Target, a porin from an unclassified Aminobacter: MVRGGVDVALGSIATGRVAVQYVNDEPGYYRAALGGSEWSVLAAVDIKATDTVAVNLVGAWYDDGPSGLVQREWEASVGLNWQPFGNNSLQIRPEITYVNNRDVDDNWGATLRFQRNF

Starting design, a 66-residue minibinder: SLAEELGREATKIALDEYDSGKKAQVDLITNVEKDKHGRRITFTVIAIDKDGNVERYVFIVLEPNN

In silico complex, binder last:
Amino acid sequence: MVRGGVDVALGSIATGRVAVQYVNDEPGYYRAALGGSEWSVLAAVDIKATDTVAVNLVGAWYDDGPSGLVQREWEASVGLNWQPFGNNSLQIRPEITYVNNRDVDDNWGATLRFQRNF
Amino acid sequence: SLAEELGREATKIALDEYDSGKKAQVDLITNVEKDKHGRRITFTVIAIDKDGNVERYVFIVLEPNN
Repeated sequence: MVRGGVDVALGSIATGRVAVQYVNDEPGYYRAALGGSEWSVLAAVDIKATDTVAVNLVGAWYDDGPSGLVQREWEASVGLNWQPFGNNSLQIRPEITYVNNRDVDDNWGATLRFQRNF
Repeated sequence: SLAEELGREATKIALDEYDSGKKAQVDLITNVEKDKHGRRITFTVIAIDKDGNVERYVFIVLEPNN
């Protein structure tokens, strides 16, 4: 797997990033983790909204892979990382994702993650 | 419902791992994916001990539309 990217400051409270990713290990672990795609492009913006809440915006595009059958084409998500104690000992991370598919109906996802670090 | 029962089970596992004193990280993750046919609910518990060993518990429920 090969990955390259850039981080860019977008003012004092935000960071943008873009990454390009290529996987050619057919069949392999990395190909399976990407749902069969070879090329993917990710773009993200992270915004420090308050001292304890960050907003995460993510977009991704995926090719249809060597099979030509990967349905996921692009997705967009919005999420929060809430650290109520002002450190990483507890992170509460809700996220909503919209997935655009090539040949099947689009779908939505929602995630709530509670992460404790000791 | 089955989703509620499995959600409670996943929560209990996560709390037991928190209280064990043996873990460096514990995650409780609930995911819902929905389309026109119904929804898939996934509960995941990930516990990582201080040596880096990972335990993972996954419960999946499929709920078709009424």

The site ran from target Asp105 to Phe118, mostly along one β-strand. The binder's first strand paired with it through backbone hydrogen bonds from alternate residues, Ala24 to Lys34. Below, residues numbered up to 66 belong to the binder and higher ones to the target. All structures and binding outcomes were computed predictions, not measurements.

## Round 1

Asp27 to Glu altered a residue that salt-bridged target Arg113 and touched Gln115; Leu28 to Ala altered the backbone partner of Phe114. Predicted affinity declined sharply from the starting design, with no reliable pose. Either substitution may have disturbed the middle of the pairing.

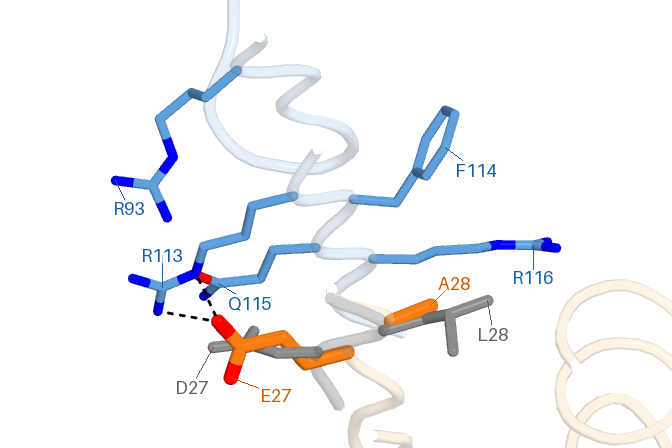
Asp27 to Glu and Leu28 to Ala (old side chains gray, new orange), with target Arg113, Phe114 and Gln115 (blue). Dashes in these pictures mark polar contacts in a single prediction; the discussion ignores those that don't recur across predictions.

## Round 2

Gln25 to Leu and Leu28 to Thr changed the partners of target Gln115 and Phe114. Modelled binding deteriorated greatly, and the binder's placement became uncertain. Threonine may be too small and polar beside Phe114.

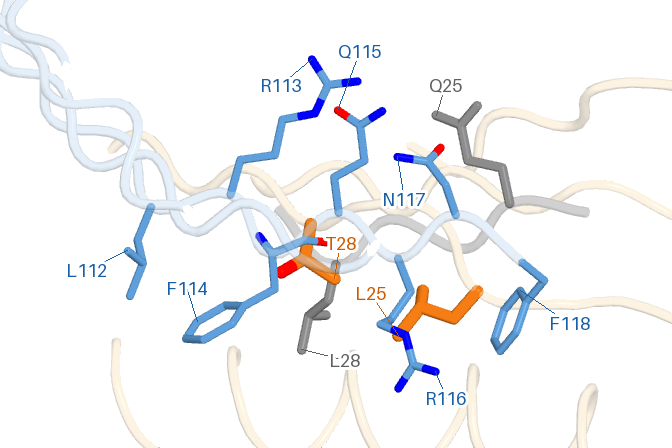
Gln25 to Leu and Leu28 to Thr, overlaid on the earlier pose, with target Phe114 and Gln115.

## Round 3

Ala24 to Val and Val32 to Glu changed the backbone partners of target Phe118 and Ala110, while Lys36 to Tyr replaced the salt-bridge partner of Asp105. The predicted effect was much weaker binding. No dependable complex emerged, possibly reflecting the lost charge pair.

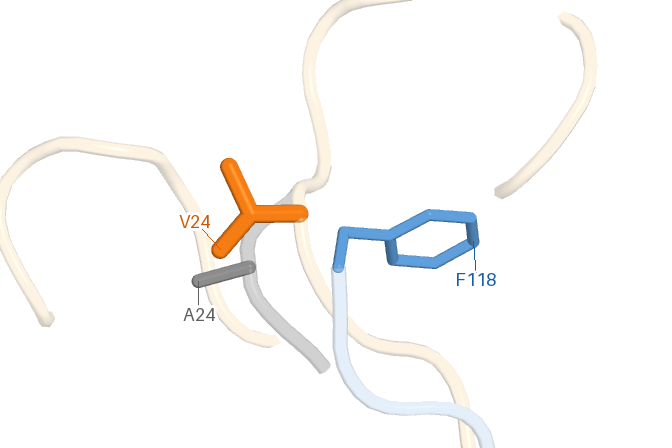
Ala24 to Val, overlaid on the earlier pose, with target Phe118.

## Round 4

Lys23 to Trp, Val32 to Thr and Glu33 to Pro replaced residues that respectively grazed target Phe118, paired with Ala110, and brushed Trp108 and Gly109. The variant was predicted to be a far worse binder. Its pose was unresolved; proline, which lacks an amide hydrogen, may have distorted the strand.

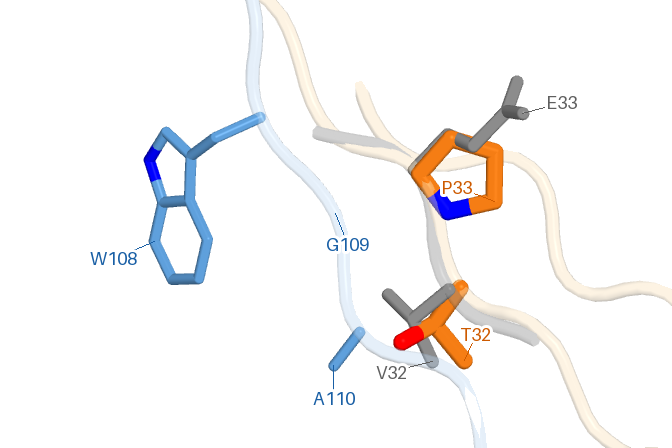
Val32 to Thr and Glu33 to Pro, with target Trp108, Gly109 and Ala110.

## Round 5

Ala24 to Ser and Val26 to Ile changed the backbone partners of target Phe118 and Arg116; Glu33 to Gln changed a light contact with Trp108 and Gly109. Put simply, the binder was expected to hold far less tightly. No trustworthy pose remained to explain this response to conservative substitutions.

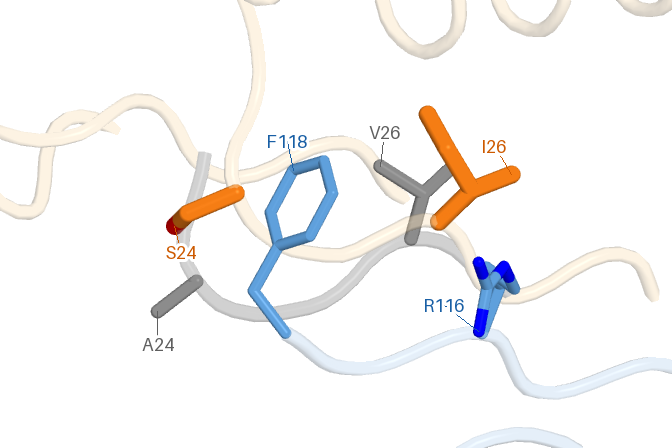
Val26 to Ile and Ala24 to Ser, with target Arg116 and Phe118.

## Round 6

Gln25 to Asn shortened a side chain resting on target Gln115, and Asn31 to Tyr replaced one hydrogen-bonded to Thr111 and the Ala110 backbone. Computed affinity fell steeply. The binder could not be placed reliably, perhaps through lost reach or added bulk, and the starting design remained the incumbent.

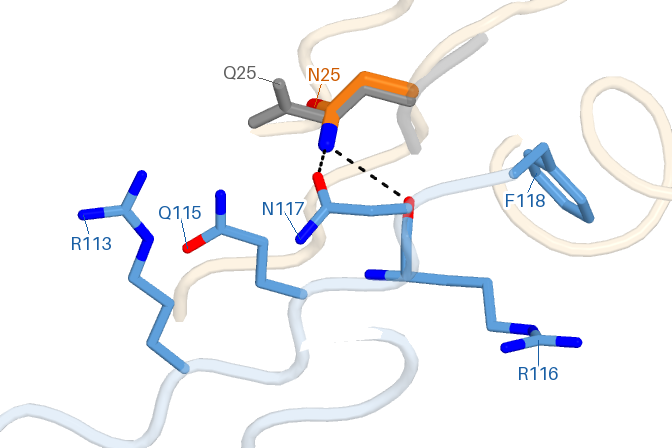
Gln25 to Asn, with target Gln115 and Asn117.

## Round 7

Tyr18 to Ala trimmed a helix residue lying against target Arg116 and Phe118. Leu28 to Ile and Thr30 to Tyr changed the backbone partners of Phe114 and Leu112. Predicted binding improved, and this variant became the incumbent.

Ile28 and Tyr30 kept their backbone bonds and both packed against Phe114. Ala18 retained contact with Phe118, and Val32 gained packing on Ala110. Covering the Phe114 ring with strand-favoring side chains plausibly helped, although no substitution was tested alone.

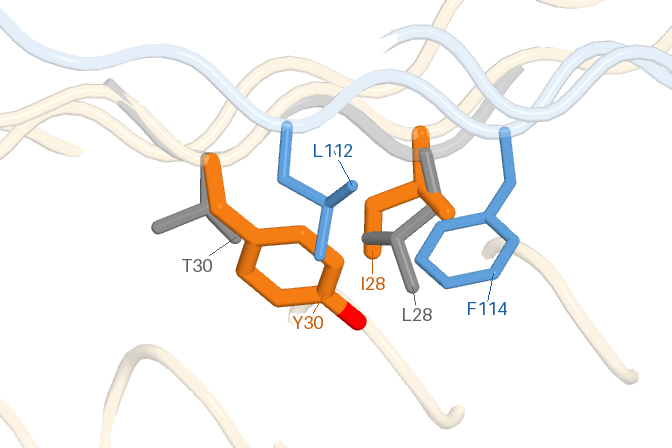
Thr30 to Tyr and Leu28 to Ile, with target Leu112 and Phe114.

## Round 8

Glu33 to Met replaced a residue skimming target Trp108 and Gly109, and Asp35 to Lys one resting on Asn107. The expected binding was neither stronger nor weaker, so the incumbent stayed. Met33 reached Asn107 as Lys35 largely withdrew, suggesting an even exchange.

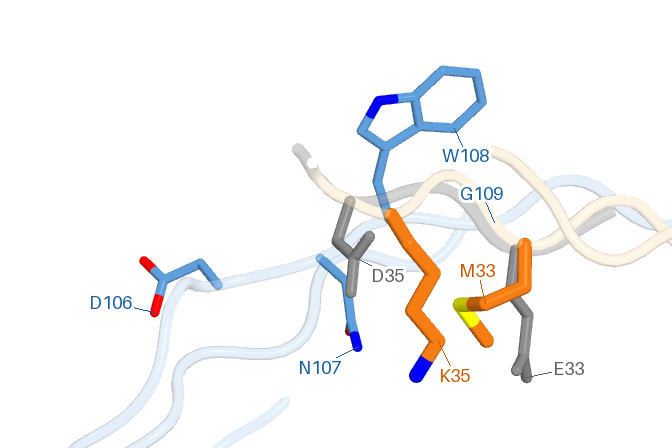
Glu33 to Met and Asp35 to Lys, with target Asn107, Trp108 and Gly109.

## Round 9

Ala18 to Val and Gln25 to Asn changed residues touching target Phe118 and Gln115. The prediction was a much poorer binder, without a settled pose. Asn25 had also featured in round 6, casting suspicion on it without isolating it.

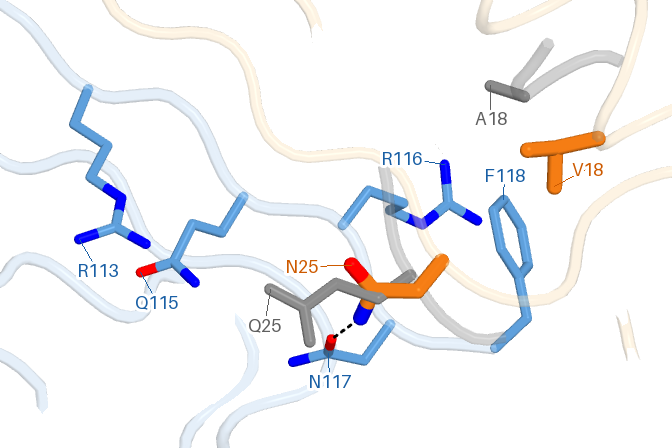
Gln25 to Asn and Ala18 to Val, with target Gln115 and Phe118.

## Round 10

Asn31 to Thr replaced the side chain hydrogen-bonded to target Ala110 and Thr111, and Asp35 to Tyr the one against Asn107. The variant was predicted to hold more tightly and became the incumbent.

Tyr35 lay against Asn107, but Thr31 only grazed its partners, and Val32 and Lys36 lost packing on Ala110 and Asp105. These contacts did not explain the gain; the greater strand preference of both new residues might.

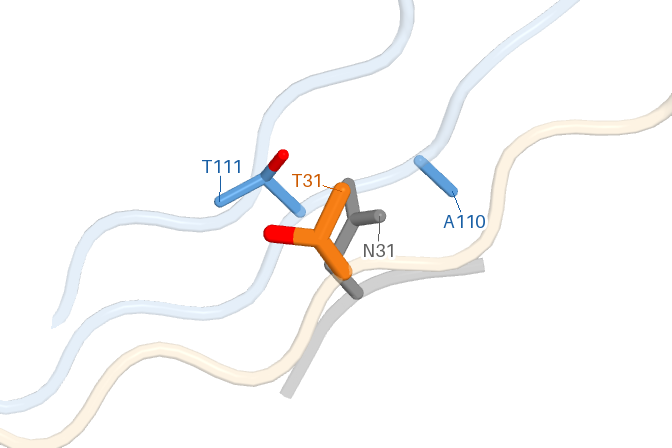
Asn31 to Thr, with target Ala110 and Thr111.

## Round 11

Thr31 to Asn changed a faint contact with target Ala110 and Thr111, and Lys34 to Val changed the backbone partner of Trp108. Predicted affinity dropped far below the incumbent's. Asn31 regained its hydrogen bonds and Val34 added packing on Trp108. Val26 reached Phe118, but Ile28 lost its Phe114 packing, possibly signalling a shifted strand.

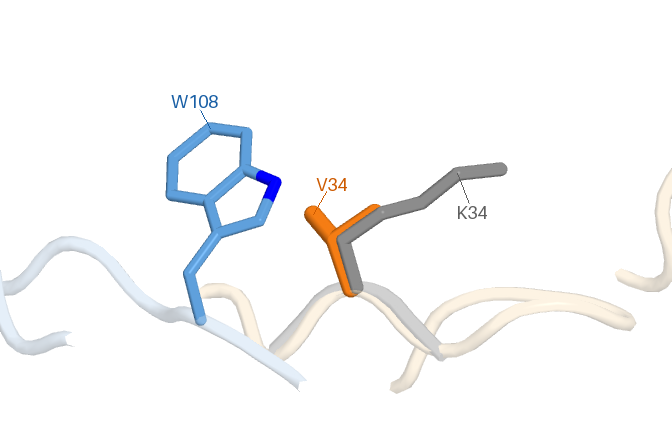
Lys34 to Val, with target Trp108.

## Round 12

Gln25 to Arg, at the contact with target Gln115, accompanied Thr31 to Asn and Lys34 to Val, opposite Thr111 and Trp108. Modelled binding worsened greatly. Asn31 and Val34 behaved as before, and Ile28 again lost its packing. Arg25 kept the Gln115 contact but approached Arg113, suggesting repulsion.

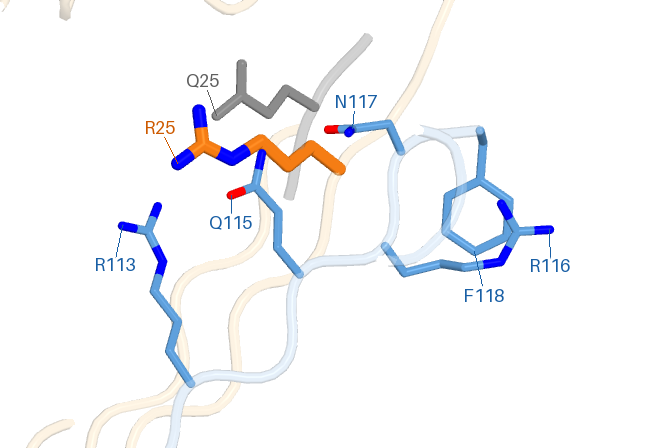
Gln25 to Arg, with target Arg113 and Gln115.

## Round 13

Lys23 to Gln, Ile29 to Asn and Tyr35 to Met replaced residues that respectively grazed target Phe118 and lay against Arg113 and Asn107. The computed effect was far weaker binding, with no reliable pose. Asparagine may cover the nonpolar stem of Arg113 less well than isoleucine.

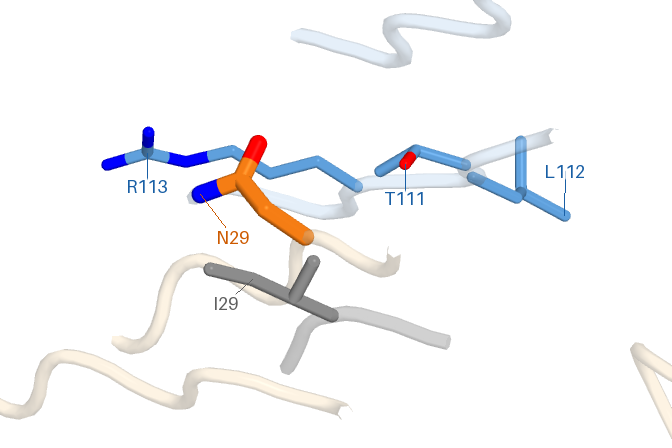
Ile29 to Asn, overlaid on the earlier pose, with target Thr111, Leu112 and Arg113.

## Round 14

Lys23 to Tyr changed a marginal contact with target Phe118, and Thr31 to Asn another with Ala110 and Thr111. The change was predicted to be roughly neutral and was not kept. Tyr23 stayed peripheral, Asn31 recovered its hydrogen bonds, Gln25 bonded to Asn117 and Val32 packed against Ala110. Extra contacts thus brought no evident benefit.

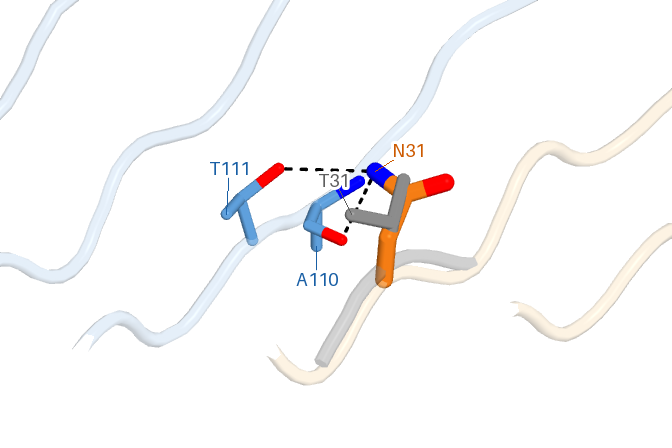
Thr31 to Asn, with target Ala110 and Thr111.

## Round 15

Gln25 to Arg and Lys34 to Val changed the partners of target Gln115 and Trp108. In short, the binder was expected to hold much less tightly. Arg25 added packing on Asn117 and Val34 on Trp108, but repulsion between Arg25 and Arg113, with the loss of Ile28's packing, may have outweighed both.

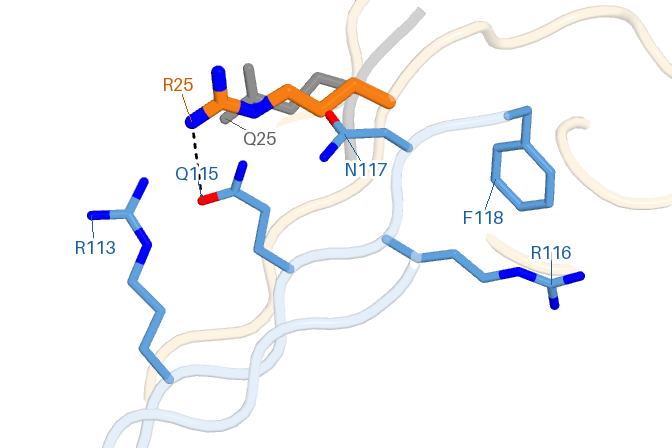
Gln25 to Arg, with target Arg113, Gln115 and Asn117.

## Round 16

Glu9 to Arg changed a helix residue with no persistent target contact, and Lys34 to Val the backbone partner of Trp108. Computed affinity declined sharply. Arg9 made no lasting contact, Val34 lay against Trp108, and Ile28 kept its packing, so the contacts left the decline unexplained.

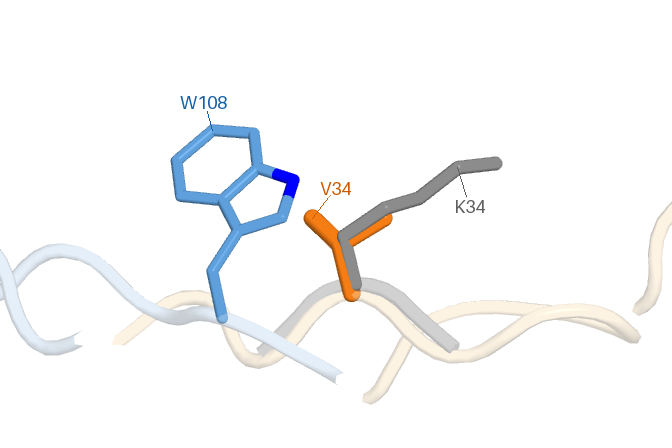
Lys34 to Val, with target Trp108.

## Round 17

Lys23 to Tyr and Lys34 to Val replaced residues that brushed target Phe118 and paired with Trp108. Predicted binding held about steady, and the incumbent stayed. Tyr23 remained marginal, Val34 packed against Trp108, and Gln25 bonded to Asn117, while Val32 and Lys36 regained packing. Since every other Val34 variant had fared much worse, Tyr23 may have compensated indirectly.

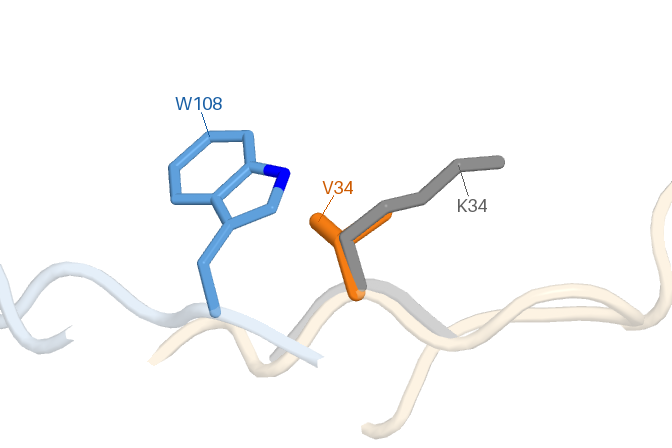
Lys34 to Val, with target Trp108.

## Resulting design and target preferences

The best design came from round 10: SLAEELGREATKIALDEADSGKKAQVDIIYTVEKYKHGRRITFTVIAIDKDGNVERYVFIVLEPNN

It carried Tyr18 to Ala, Leu28 to Ile, Thr30 to Tyr, Asn31 to Thr and Asp35 to Tyr. Its interface was modelled with confidence, and its predicted binding far exceeded that of the starting design.

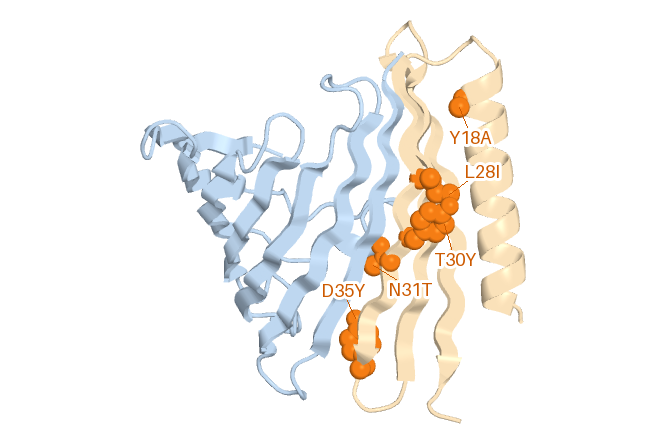
The final complex, with the target pale blue, the binder pale orange and side chains differing from the start as orange spheres.

The predictions favored an intact binder strand, backbone-paired to the target through positions 24, 26, 28, 30, 32 and 34. Its side chains suited their neighbors: nonpolar Ile28 and aromatic Tyr30 against target Phe114, acidic Asp27 and nonpolar Ile29 at Arg113, and neutral, polar Gln25 on Gln115. At the ends, small Ala18 met Phe118 and basic Lys36 met Asp105. Thr31 was favored jointly with aromatic Tyr35, which lay against Asn107.

The predictions disfavored variants with proline in the strand, small residues at 28, Asn at 29, or Leu, Asn or Arg at 25, and usually those with Val34. Because substitutions always came in groups, these preferences remained inferences, and added contacts alone did not reliably signal stronger predicted binding.